User: The target is the thiamine biosynthesis protein ThiS from an unclassified Acidocella.

Target sequence: MGKTLTFFRRNLKGTTLTKLRLNVNDEPREVTAGASVAELLAELGLDTRKVAVERNREIVPRSTYAKVRLAEGDALEIVHFIGGG

Starting minibinder: PVRVPAERGRRKLRVLAGQYLDPNIPEYRALFEKLDALLADIFERLGKRSGDGYVALEAFLRAFPESESVVRKMPGITVAQFRRNAISVLRQ

The predicted pose of the binder on its target:
């Protein structure tokens, strides 16, 4: 019934929970390390078809949202709009 | 009437314009830079006239046609649609 504890590897869970600190529209925000622009937009509940994004004063094309990774201290301006296009 | 800080409003419109005139694409870079300069000039003139650095939405829209020739060259959006999106952005 009982089993003596043996050596076992601790999980690496702590290293995967690192947060990045960003500035989004002049407000602080945290996001999980490794997050893309697309993942940030999803956390904010924003429709990617109705936003435009600038990161560190450079335009982020909508086609690149999923592959552009965020870094500590990134400054983002996210504008969203109600019109079409 | 809605008033926005001139510098903030210009930056928001620049980000919006970049969605259509992506400056990372060489053929759009010159158009994007021209639009950015036109918007900067428009907001500076309107801010100086107000004396407090704010721009009323109505006054901005009266000056917006100065940028129309560049906006007309945007792929995938009409001037009227871009204008509506700009209004939405400036009301934020």
């Amino acid at each position: 019934m009982g089993k003596t504890l043996t050596f076992f590897r601790r999980n690496l869970k702590g290293t995967t929970l690192t947060k990045l600190r960003l500035n989004v529209n002049d407000e602080p925000r945290e996001v999980t390390a490794g997050a893309s622009v697309a993942e940030l937009l999803a956390e904010l509940g924003l429709d990617t078809r109705k936003v435009a994004v600038e990161r560190n004063r450079e335009i982020v094309p909508r086609s690149t949202y999923a592959k552009v990774r965020l870094a500590e201290g990134d400054a983002l301006e996210i504008v969203h709009f109600i019109g079409g296009g | 009437p809605v008033r926005v800080p001139a510098e903030r409003g210009r930056r928001k419109l620049r980000v919006l314009a970049g969605q259509y005139l992506d400056p990372n694409i060489p053929e759009y870079r010159a158009l994007f830079e021209k639009l950015d300069a036109l918007l900067a000039d428009i907001f500076e003139r309107l801010g100086k006239r107000s004396g407090d650095g704010y721009v009323a939405l109505e006054a901005f829209l009266r000056a917006f046609p100065e940028s129309e020739s560049v906006v007309r060259k945007m792929p995938g959006i009409t001037v009227a649609q871009f204008r509506r999106n700009a209004i939405s952005v400036l009301r934020q």

All structures and binding outcomes here come from computation, not from experiments.

What do the binder edits P23->L and S88->D do?

Reply: Computed binding goes down sharply. Loop residue 23 touches target I59 as either proline or leucine. S88, in helix 4, rests on target F81 and hydrogen-bonds to the backbone of I82, whereas aspartate only grazes I82. That loss may outweigh a new salt bridge from binder K12 to target E77, though neither edit is tested alone.

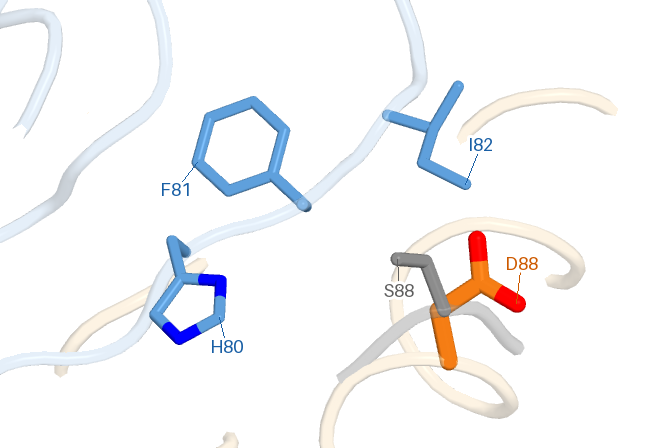
S88->D near target H80, F81 and I82, with the old side chain gray, the new one orange and target residues blue. Each close-up shows one of several predicted models, with close polar atoms joined by dashes; the text counts only contacts that most of the models share.

User: What about R14->F in helix 1 with F32->R in helix 2?

Reply: The pair is predicted to impair binding. R14 forms a salt bridge with target E54, which uncharged phenylalanine cannot keep, although binder R11 takes up that partner. Position 32 only brushes target I59 either way, and binder P23 loses its hold on I59.

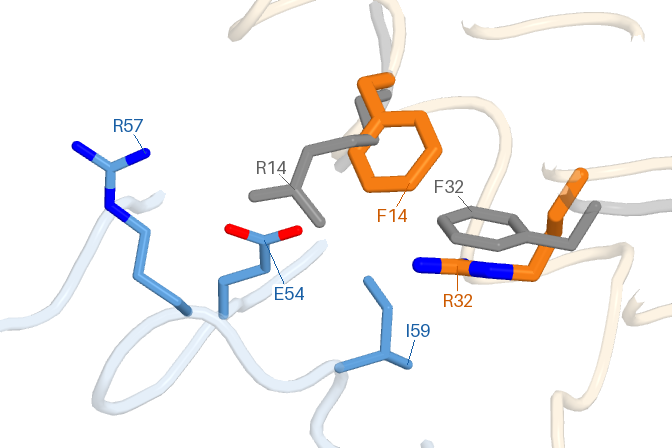
R14->F and F32->R with target E54, R57 and I59.

User: And R8->K, K12->Q and L16->R, all in helix 1?

Reply: Predicted affinity decreases greatly, and the variant has no reliable docked position. In the current lead, still the starting design, R8 pairs with target D26 and E77, K12 lies against V79, and L16 against F81. Putting a charge on that hydrophobic F81 contact is one plausible cost.

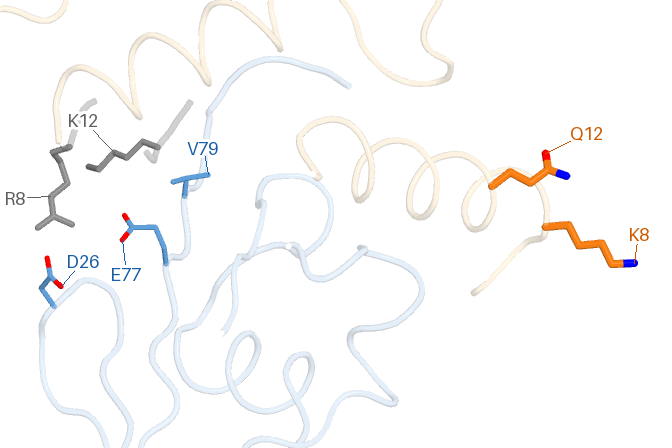
K12->Q and R8->K overlaid on the lead's pose, with target D26, E77 and V79.

User: How does R14->E with S88->Y fare?

Reply: Computed binding falls steeply, leaving the binder's placement uncertain. Glutamate would face target E54 with a like charge where arginine makes a salt bridge. Tyrosine may also be too bulky for the spot serine occupies beside target F81 and I82.

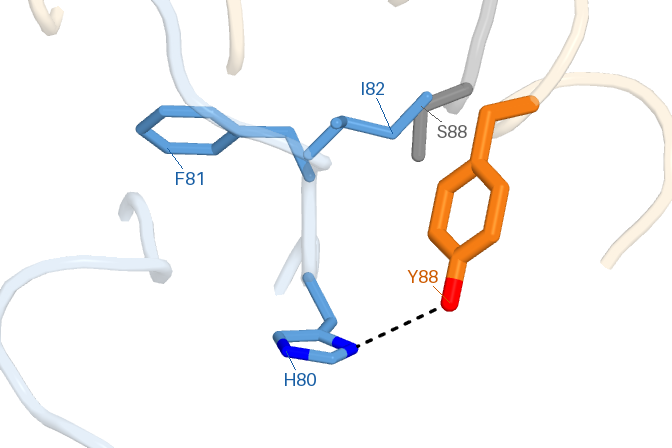
S88->Y beside target H80, F81 and I82.

User: What happens with K12->R and L16->V?

Reply: These edits are predicted to impair binding severely, and no dependable complex emerges. Both preserve the general chemistry but alter shape. Arginine brings a broader tip to target V79, while the shorter valine may not reach target F81 as leucine does.

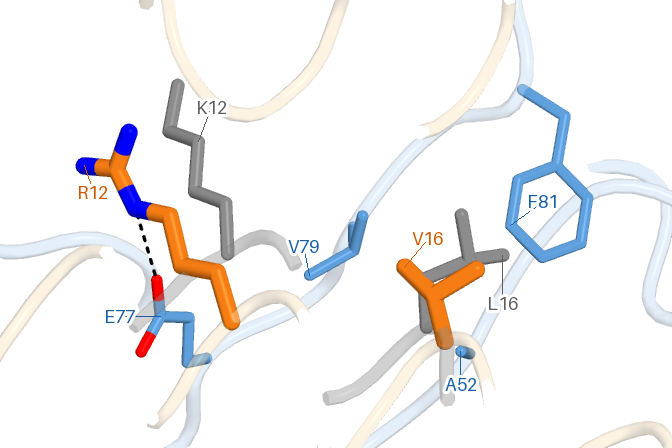
L16->V and K12->R with target A52, E77, V79 and F81.

User: Suppose the edits are Y20->Q and S88->L?

Reply: There is a large decrease in predicted affinity, with no trustworthy arrangement of the chains. Y20, in helix 1, only skims target F81 and G85, so its contacts explain little. Leucine at 88 lacks serine's hydroxyl and adds bulk next to the target's I82 backbone, which may be a poor fit.

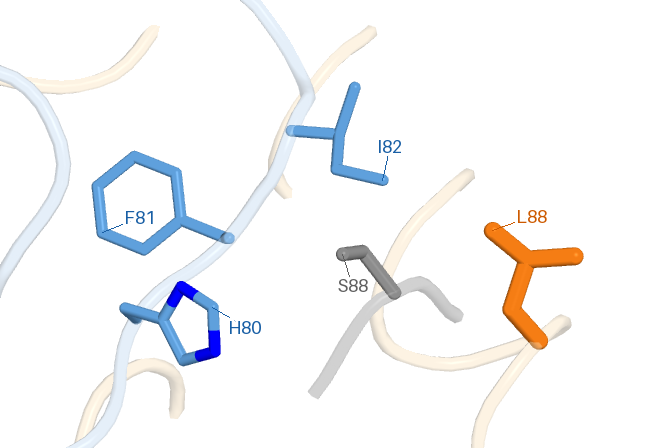
S88->L superimposed on the lead's pose, near target H80, F81 and I82.

User: What comes of K12->A, R14->N and Y20->S?

Reply: Computed binding goes far down, and the docking is unresolved. All three helix 1 side chains shrink. Alanine gives up the long stem that lysine lays on target V79, asparagine cannot form a salt bridge with E54, and serine removes an aromatic ring. Their separate costs are unknown.

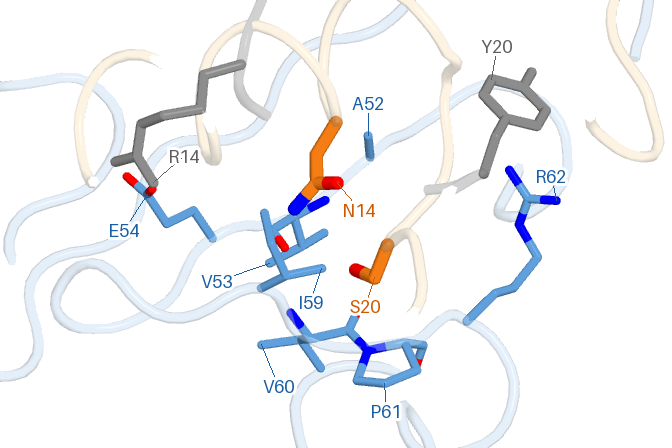
Y20->S and R14->N placed on the lead's pose, with target residues including E54, I59, P61 and R62.

User: And R11->P together with L16->A?

Reply: Predicted affinity drops heavily, without a credible bound structure. R11 has only glancing contact with target R57 and E77, but proline lacks a backbone amide hydrogen and could disrupt helix 1. Alanine at 16 removes most of the side chain that meets target F81.

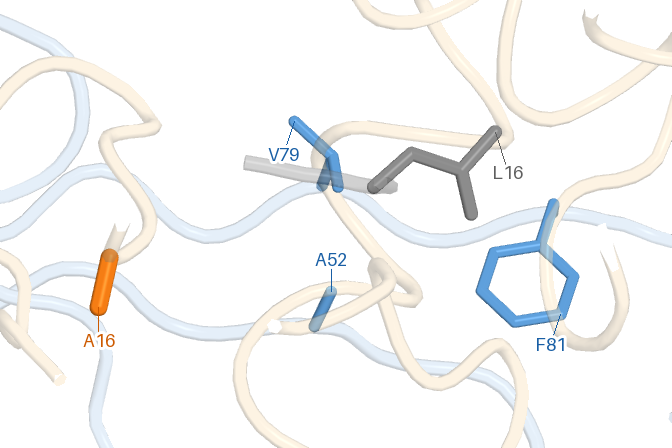
L16->A overlaid on the lead's pose, with target A52, V79 and F81.

User: What is the effect of V15->Y and Y20->K?

Reply: The combination is predicted to impair binding greatly, and the binder finds no clear seat. V15, in helix 1, nestles against target strand residues A52, V53, E54, E77 and V79. A tyrosine ring is probably too large there. Lysine also introduces a charge at 20, near target F81.

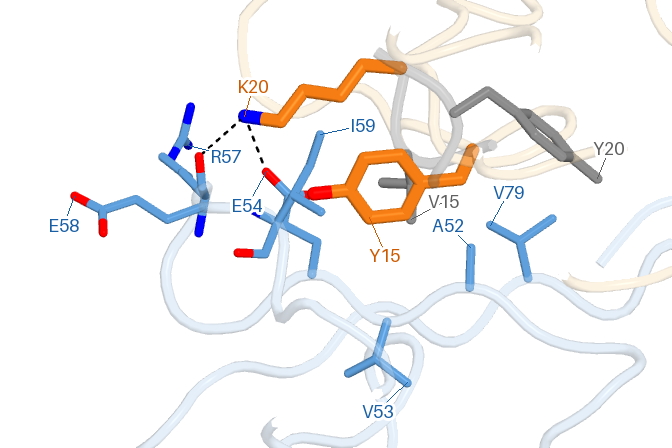
V15->Y and Y20->K with target residues including A52, E54, I59 and V79.

User: How about V15->R, Y20->Q and D22->V?

Reply: Computed binding goes down by a wide margin, again with no settled pose. Arginine would push a long, charged side chain into valine's close-fitting site by target A52 and V79. The variant also loses the ring at 20 and alters the loop residue that touches target P61, so the cause is not isolated.

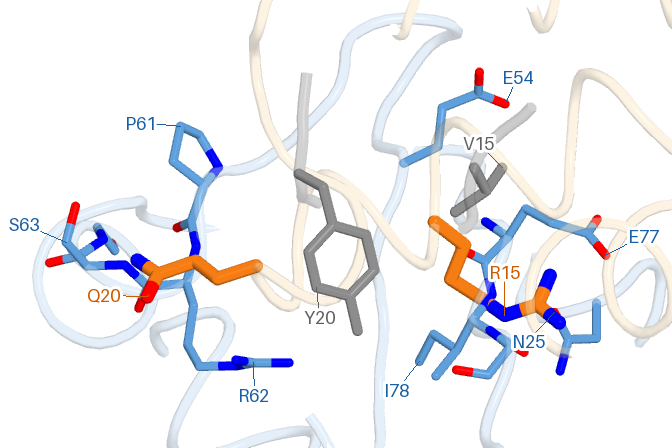
V15->R and Y20->Q set on the lead's pose, with target residues including E54, R62, E77 and V79.

User: What do L16->Q and N85->Y give?

Reply: A steep decrease in predicted affinity, with the binding geometry left in doubt. Glutamine makes the leucine contact with target F81 polar. Binder N85, in helix 4, touches target F81 and G83 and hydrogen-bonds to the backbones of G83 and G84, an arrangement a rigid ring may not reproduce.

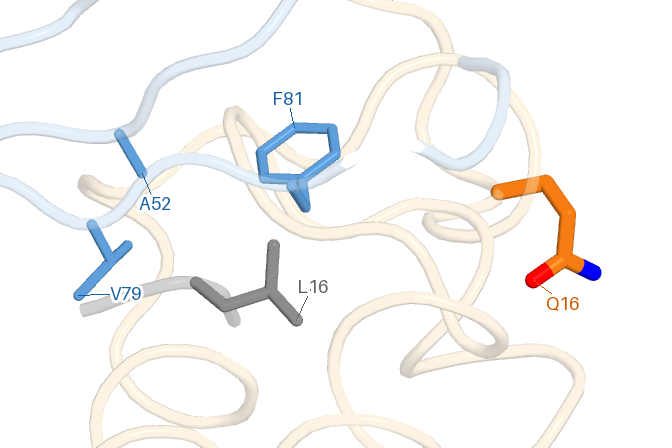
L16->Q superimposed on the lead's pose, with target A52, V79 and F81.

User: What about Q19->Y in helix 1 and Q81->D in helix 4?

Reply: Computed binding goes up, and this variant becomes the current lead. Q19 lies against target A52 and R62. Tyrosine keeps both, reaches F81, and hydrogen-bonds to R62 and the backbone of R49, so a ring with a polar tip appears to suit this mixed surface. Binder residue 81 has no persistent contact before or after, making Y19 the likelier contributor, though that is an inference.

Elsewhere, binder K12 gains a salt bridge with target E77, and R14 a hydrogen bond to the R57 backbone. Binder S88 and V89 leave target F81, and S88 loses its bond to I82.

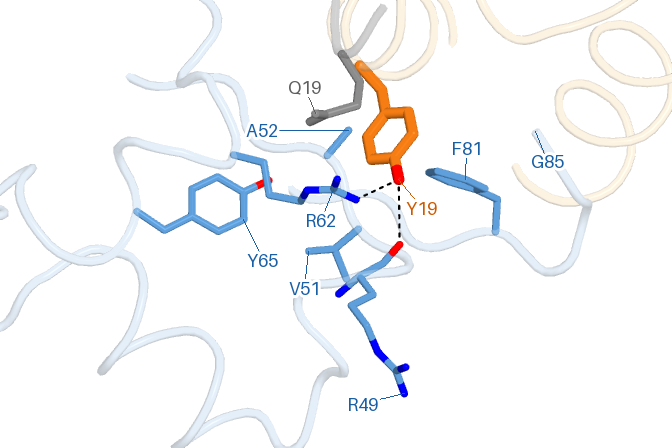
Q19->Y among target residues including R49, A52, R62 and F81.

User: From that lead, what do R11->K and V89->M do?

Reply: They are predicted to impair binding badly, and no reliable pose remains. In the current lead, R11 forms salt bridges with target D26 and E77, close to the like-charged R57. Lysine keeps the charge but offers fewer hydrogen-bonding options. In helix 4, methionine may fit against target V79 less well than compact valine. Either edit could be responsible.

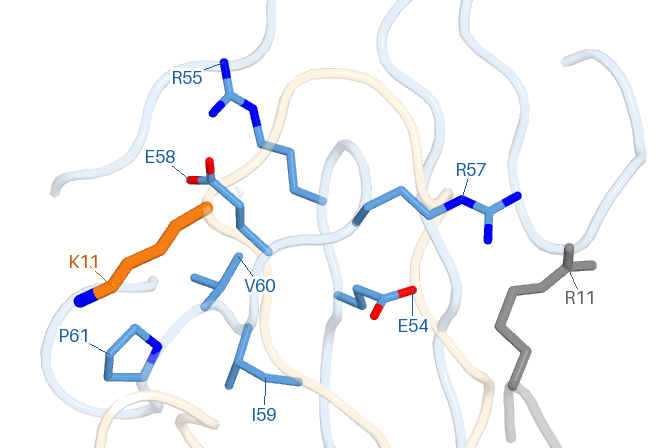
R11->K overlaid on the lead's pose, with target residues including E54, R57 and I59.

User: And Y19->K with Y20->F?

Reply: Predicted affinity decreases. Lysine still touches target A52 and F81, but loses the R62 contact and tyrosine's hydrogen bonds, and its charge is probably unwelcome near R49 and R62. Phenylalanine at 20 sits more firmly on target F81, and binder N85 gains a bond to the I82 backbone, while binder D22 comes away from P61.

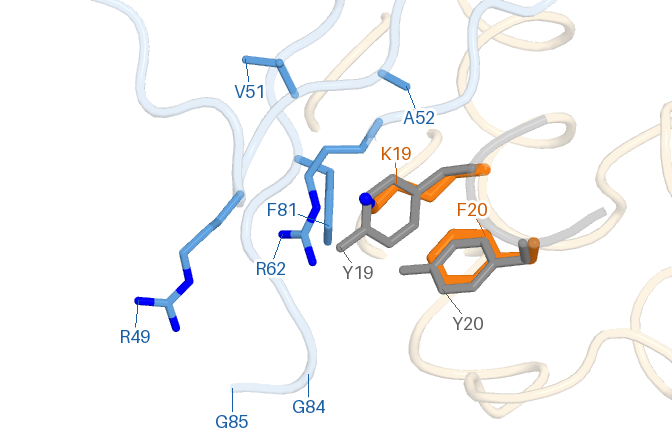
Y19->K and Y20->F with target residues including R49, A52, R62 and F81.

User: What happens with R11->Q, R84->E and N85->R?

Reply: This set is predicted to improve binding and is carried forward as the current lead. Q11 trades the salt bridges for a hydrogen bond to target E54 and contact with E77, and removes a positive charge near target R57.

In helix 4, binder residue 84 only skims the target's tail either way. Binder R85 keeps the F81 contact and the bond to the G83 backbone, but not the bond to G84. Binder D81 now touches target G84 and hydrogen-bonds to the G85 backbone. Binder Y19 also settles against target R49, while R14 loses its bond to R57. No single edit can be credited.

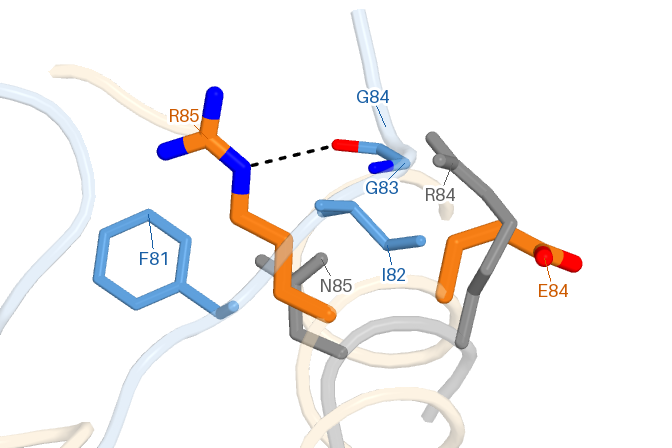
N85->R and R84->E beside target F81, I82, G83 and G84.

User: How do P23->T and F32->A turn out?

Reply: Computed binding goes down markedly. Both binder residues touch target I59 in the current lead. Threonine still does, but alanine does not, which likely leaves that hydrophobic side chain less covered. Binder D81 loses its contacts with the target's glycine tail, and R85 its bond to G83. Binder R14 ends up near the like-charged target R57, although R29 gains a salt bridge with E58.

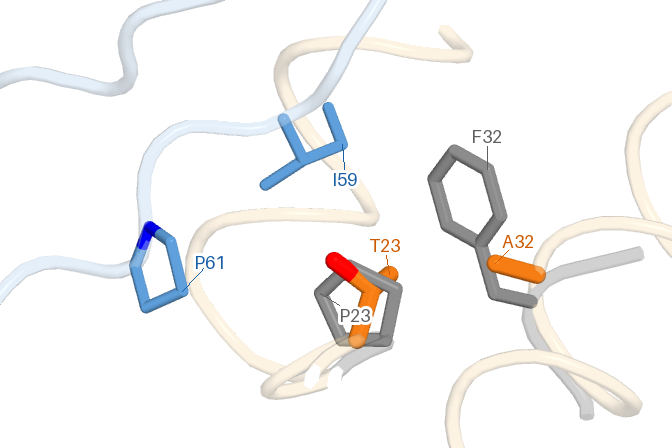
P23->T and F32->A with target I59 and P61.

User: What about K12->R with P23->K?

Reply: Predicted affinity decreases substantially, which the edited residues' contacts do not explain. R12 retains the salt bridge with target E77 and the V79 contact, and K23 still touches I59. The losses lie elsewhere, as binder Y19, D22 and D81 come off target R49, P61 and G84, respectively. Proline's rigidity may help position the loop, consistent with the other variants at 23.

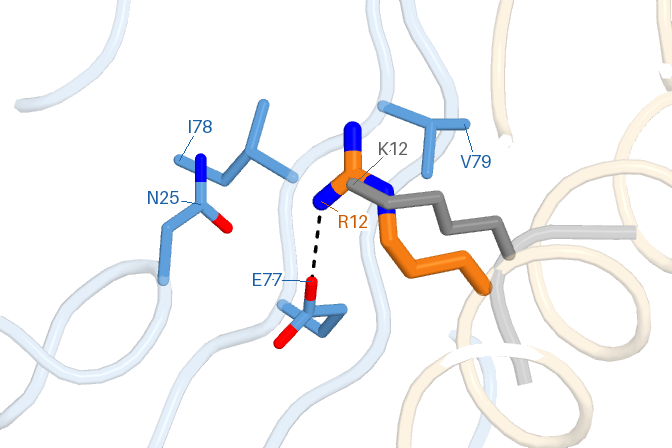
K12->R with target N25, E77, I78 and V79.

User: And Q11->R with V15->I?

Reply: Computed binding goes up, making this the current lead. Isoleucine keeps all of valine's partners and also reaches target I59, suggesting room for one extra carbon. The restored R11 forms a salt bridge with target E54 in place of glutamine's hydrogen bond, and lies against E77 and R57 despite the latter's like charge. Binder Y19 adds a hydrogen bond from its backbone to target R62, while K12 loses its salt bridge with E77. The two edits' shares cannot be separated.

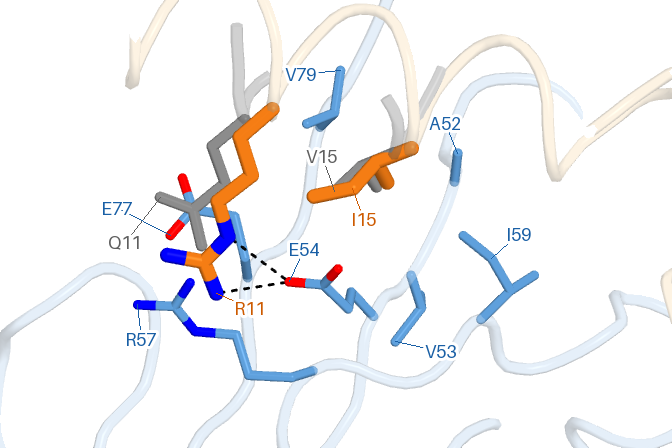
V15->I and Q11->R with target residues including E54, R57, I59 and V79.

User: What do Y28->S and E44->D do?

Reply: Predicted affinity is essentially unchanged, so the current lead stays. Both positions are in helix 2, and neither keeps a contact with the target before or after the edits.

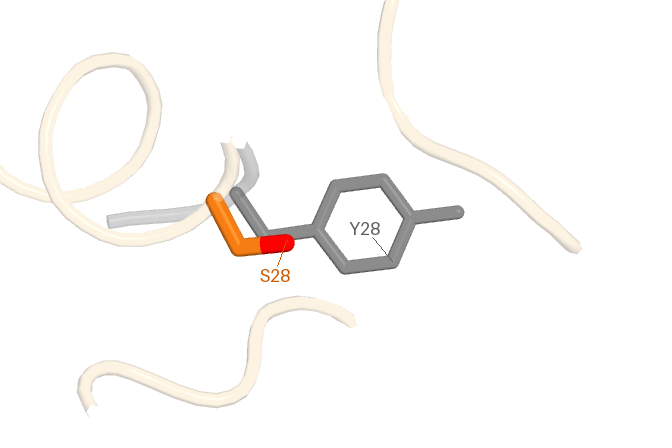
Y28->S, with no target residue close enough to be drawn.

User: Which design is best overall, and what does this target want from a binder?

Reply: The best design carries V15->I, Q19->Y, Q81->D, R84->E and N85->R, with position 11 back at arginine. Its predicted binding is far better than the starting design's, and its modelled interface is confident.

Final sequence: PVRVPAERGRRKLRILAGYYLDPNIPEYRALFEKLDALLADIFERLGKRSGDGYVALEAFLRAFPESESVVRKMPGITVADFRERAISVLRQ

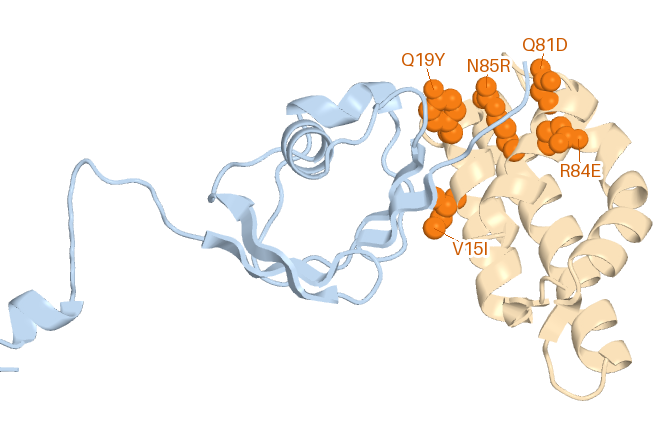
The final complex, with the target pale blue, the binder pale orange and side chains that differ from the start as orange spheres.

Because the edits come in groups, the preferences at single positions are inferred. The predictions favor a helix 1 with a compact, branched hydrophobic residue at 15, against target A52, I59 and V79. They favor leucine at 16 on target F81, and tyrosine at 19 to combine packing with hydrogen bonds to R49 and R62. Around this core, binder R8 pairs with target D26 and E77, R11 and R14 pair with E54, and K12 lies on V79. Glutamine also appears workable at 11.

Binder P23 and F32 cover target I59, with D22 against P61. In helix 4, the acidic binder residues 81 and 84 meet target G84, while R85 and the small, polar S88 hydrogen-bond to the backbones of G83 and I82. Binder V89 rests on target V79 and F81, and Q92 bonds to the H80 backbone.

The predictions disfavor variants with aromatic or charged residues at 15, lysine at 19, proline within helix 1, loss of the positive charge at 14, or bulk or negative charge at 88. Computed binding also falls in every variant that replaces K12, L16, Y20, P23 or F32, so these are best kept.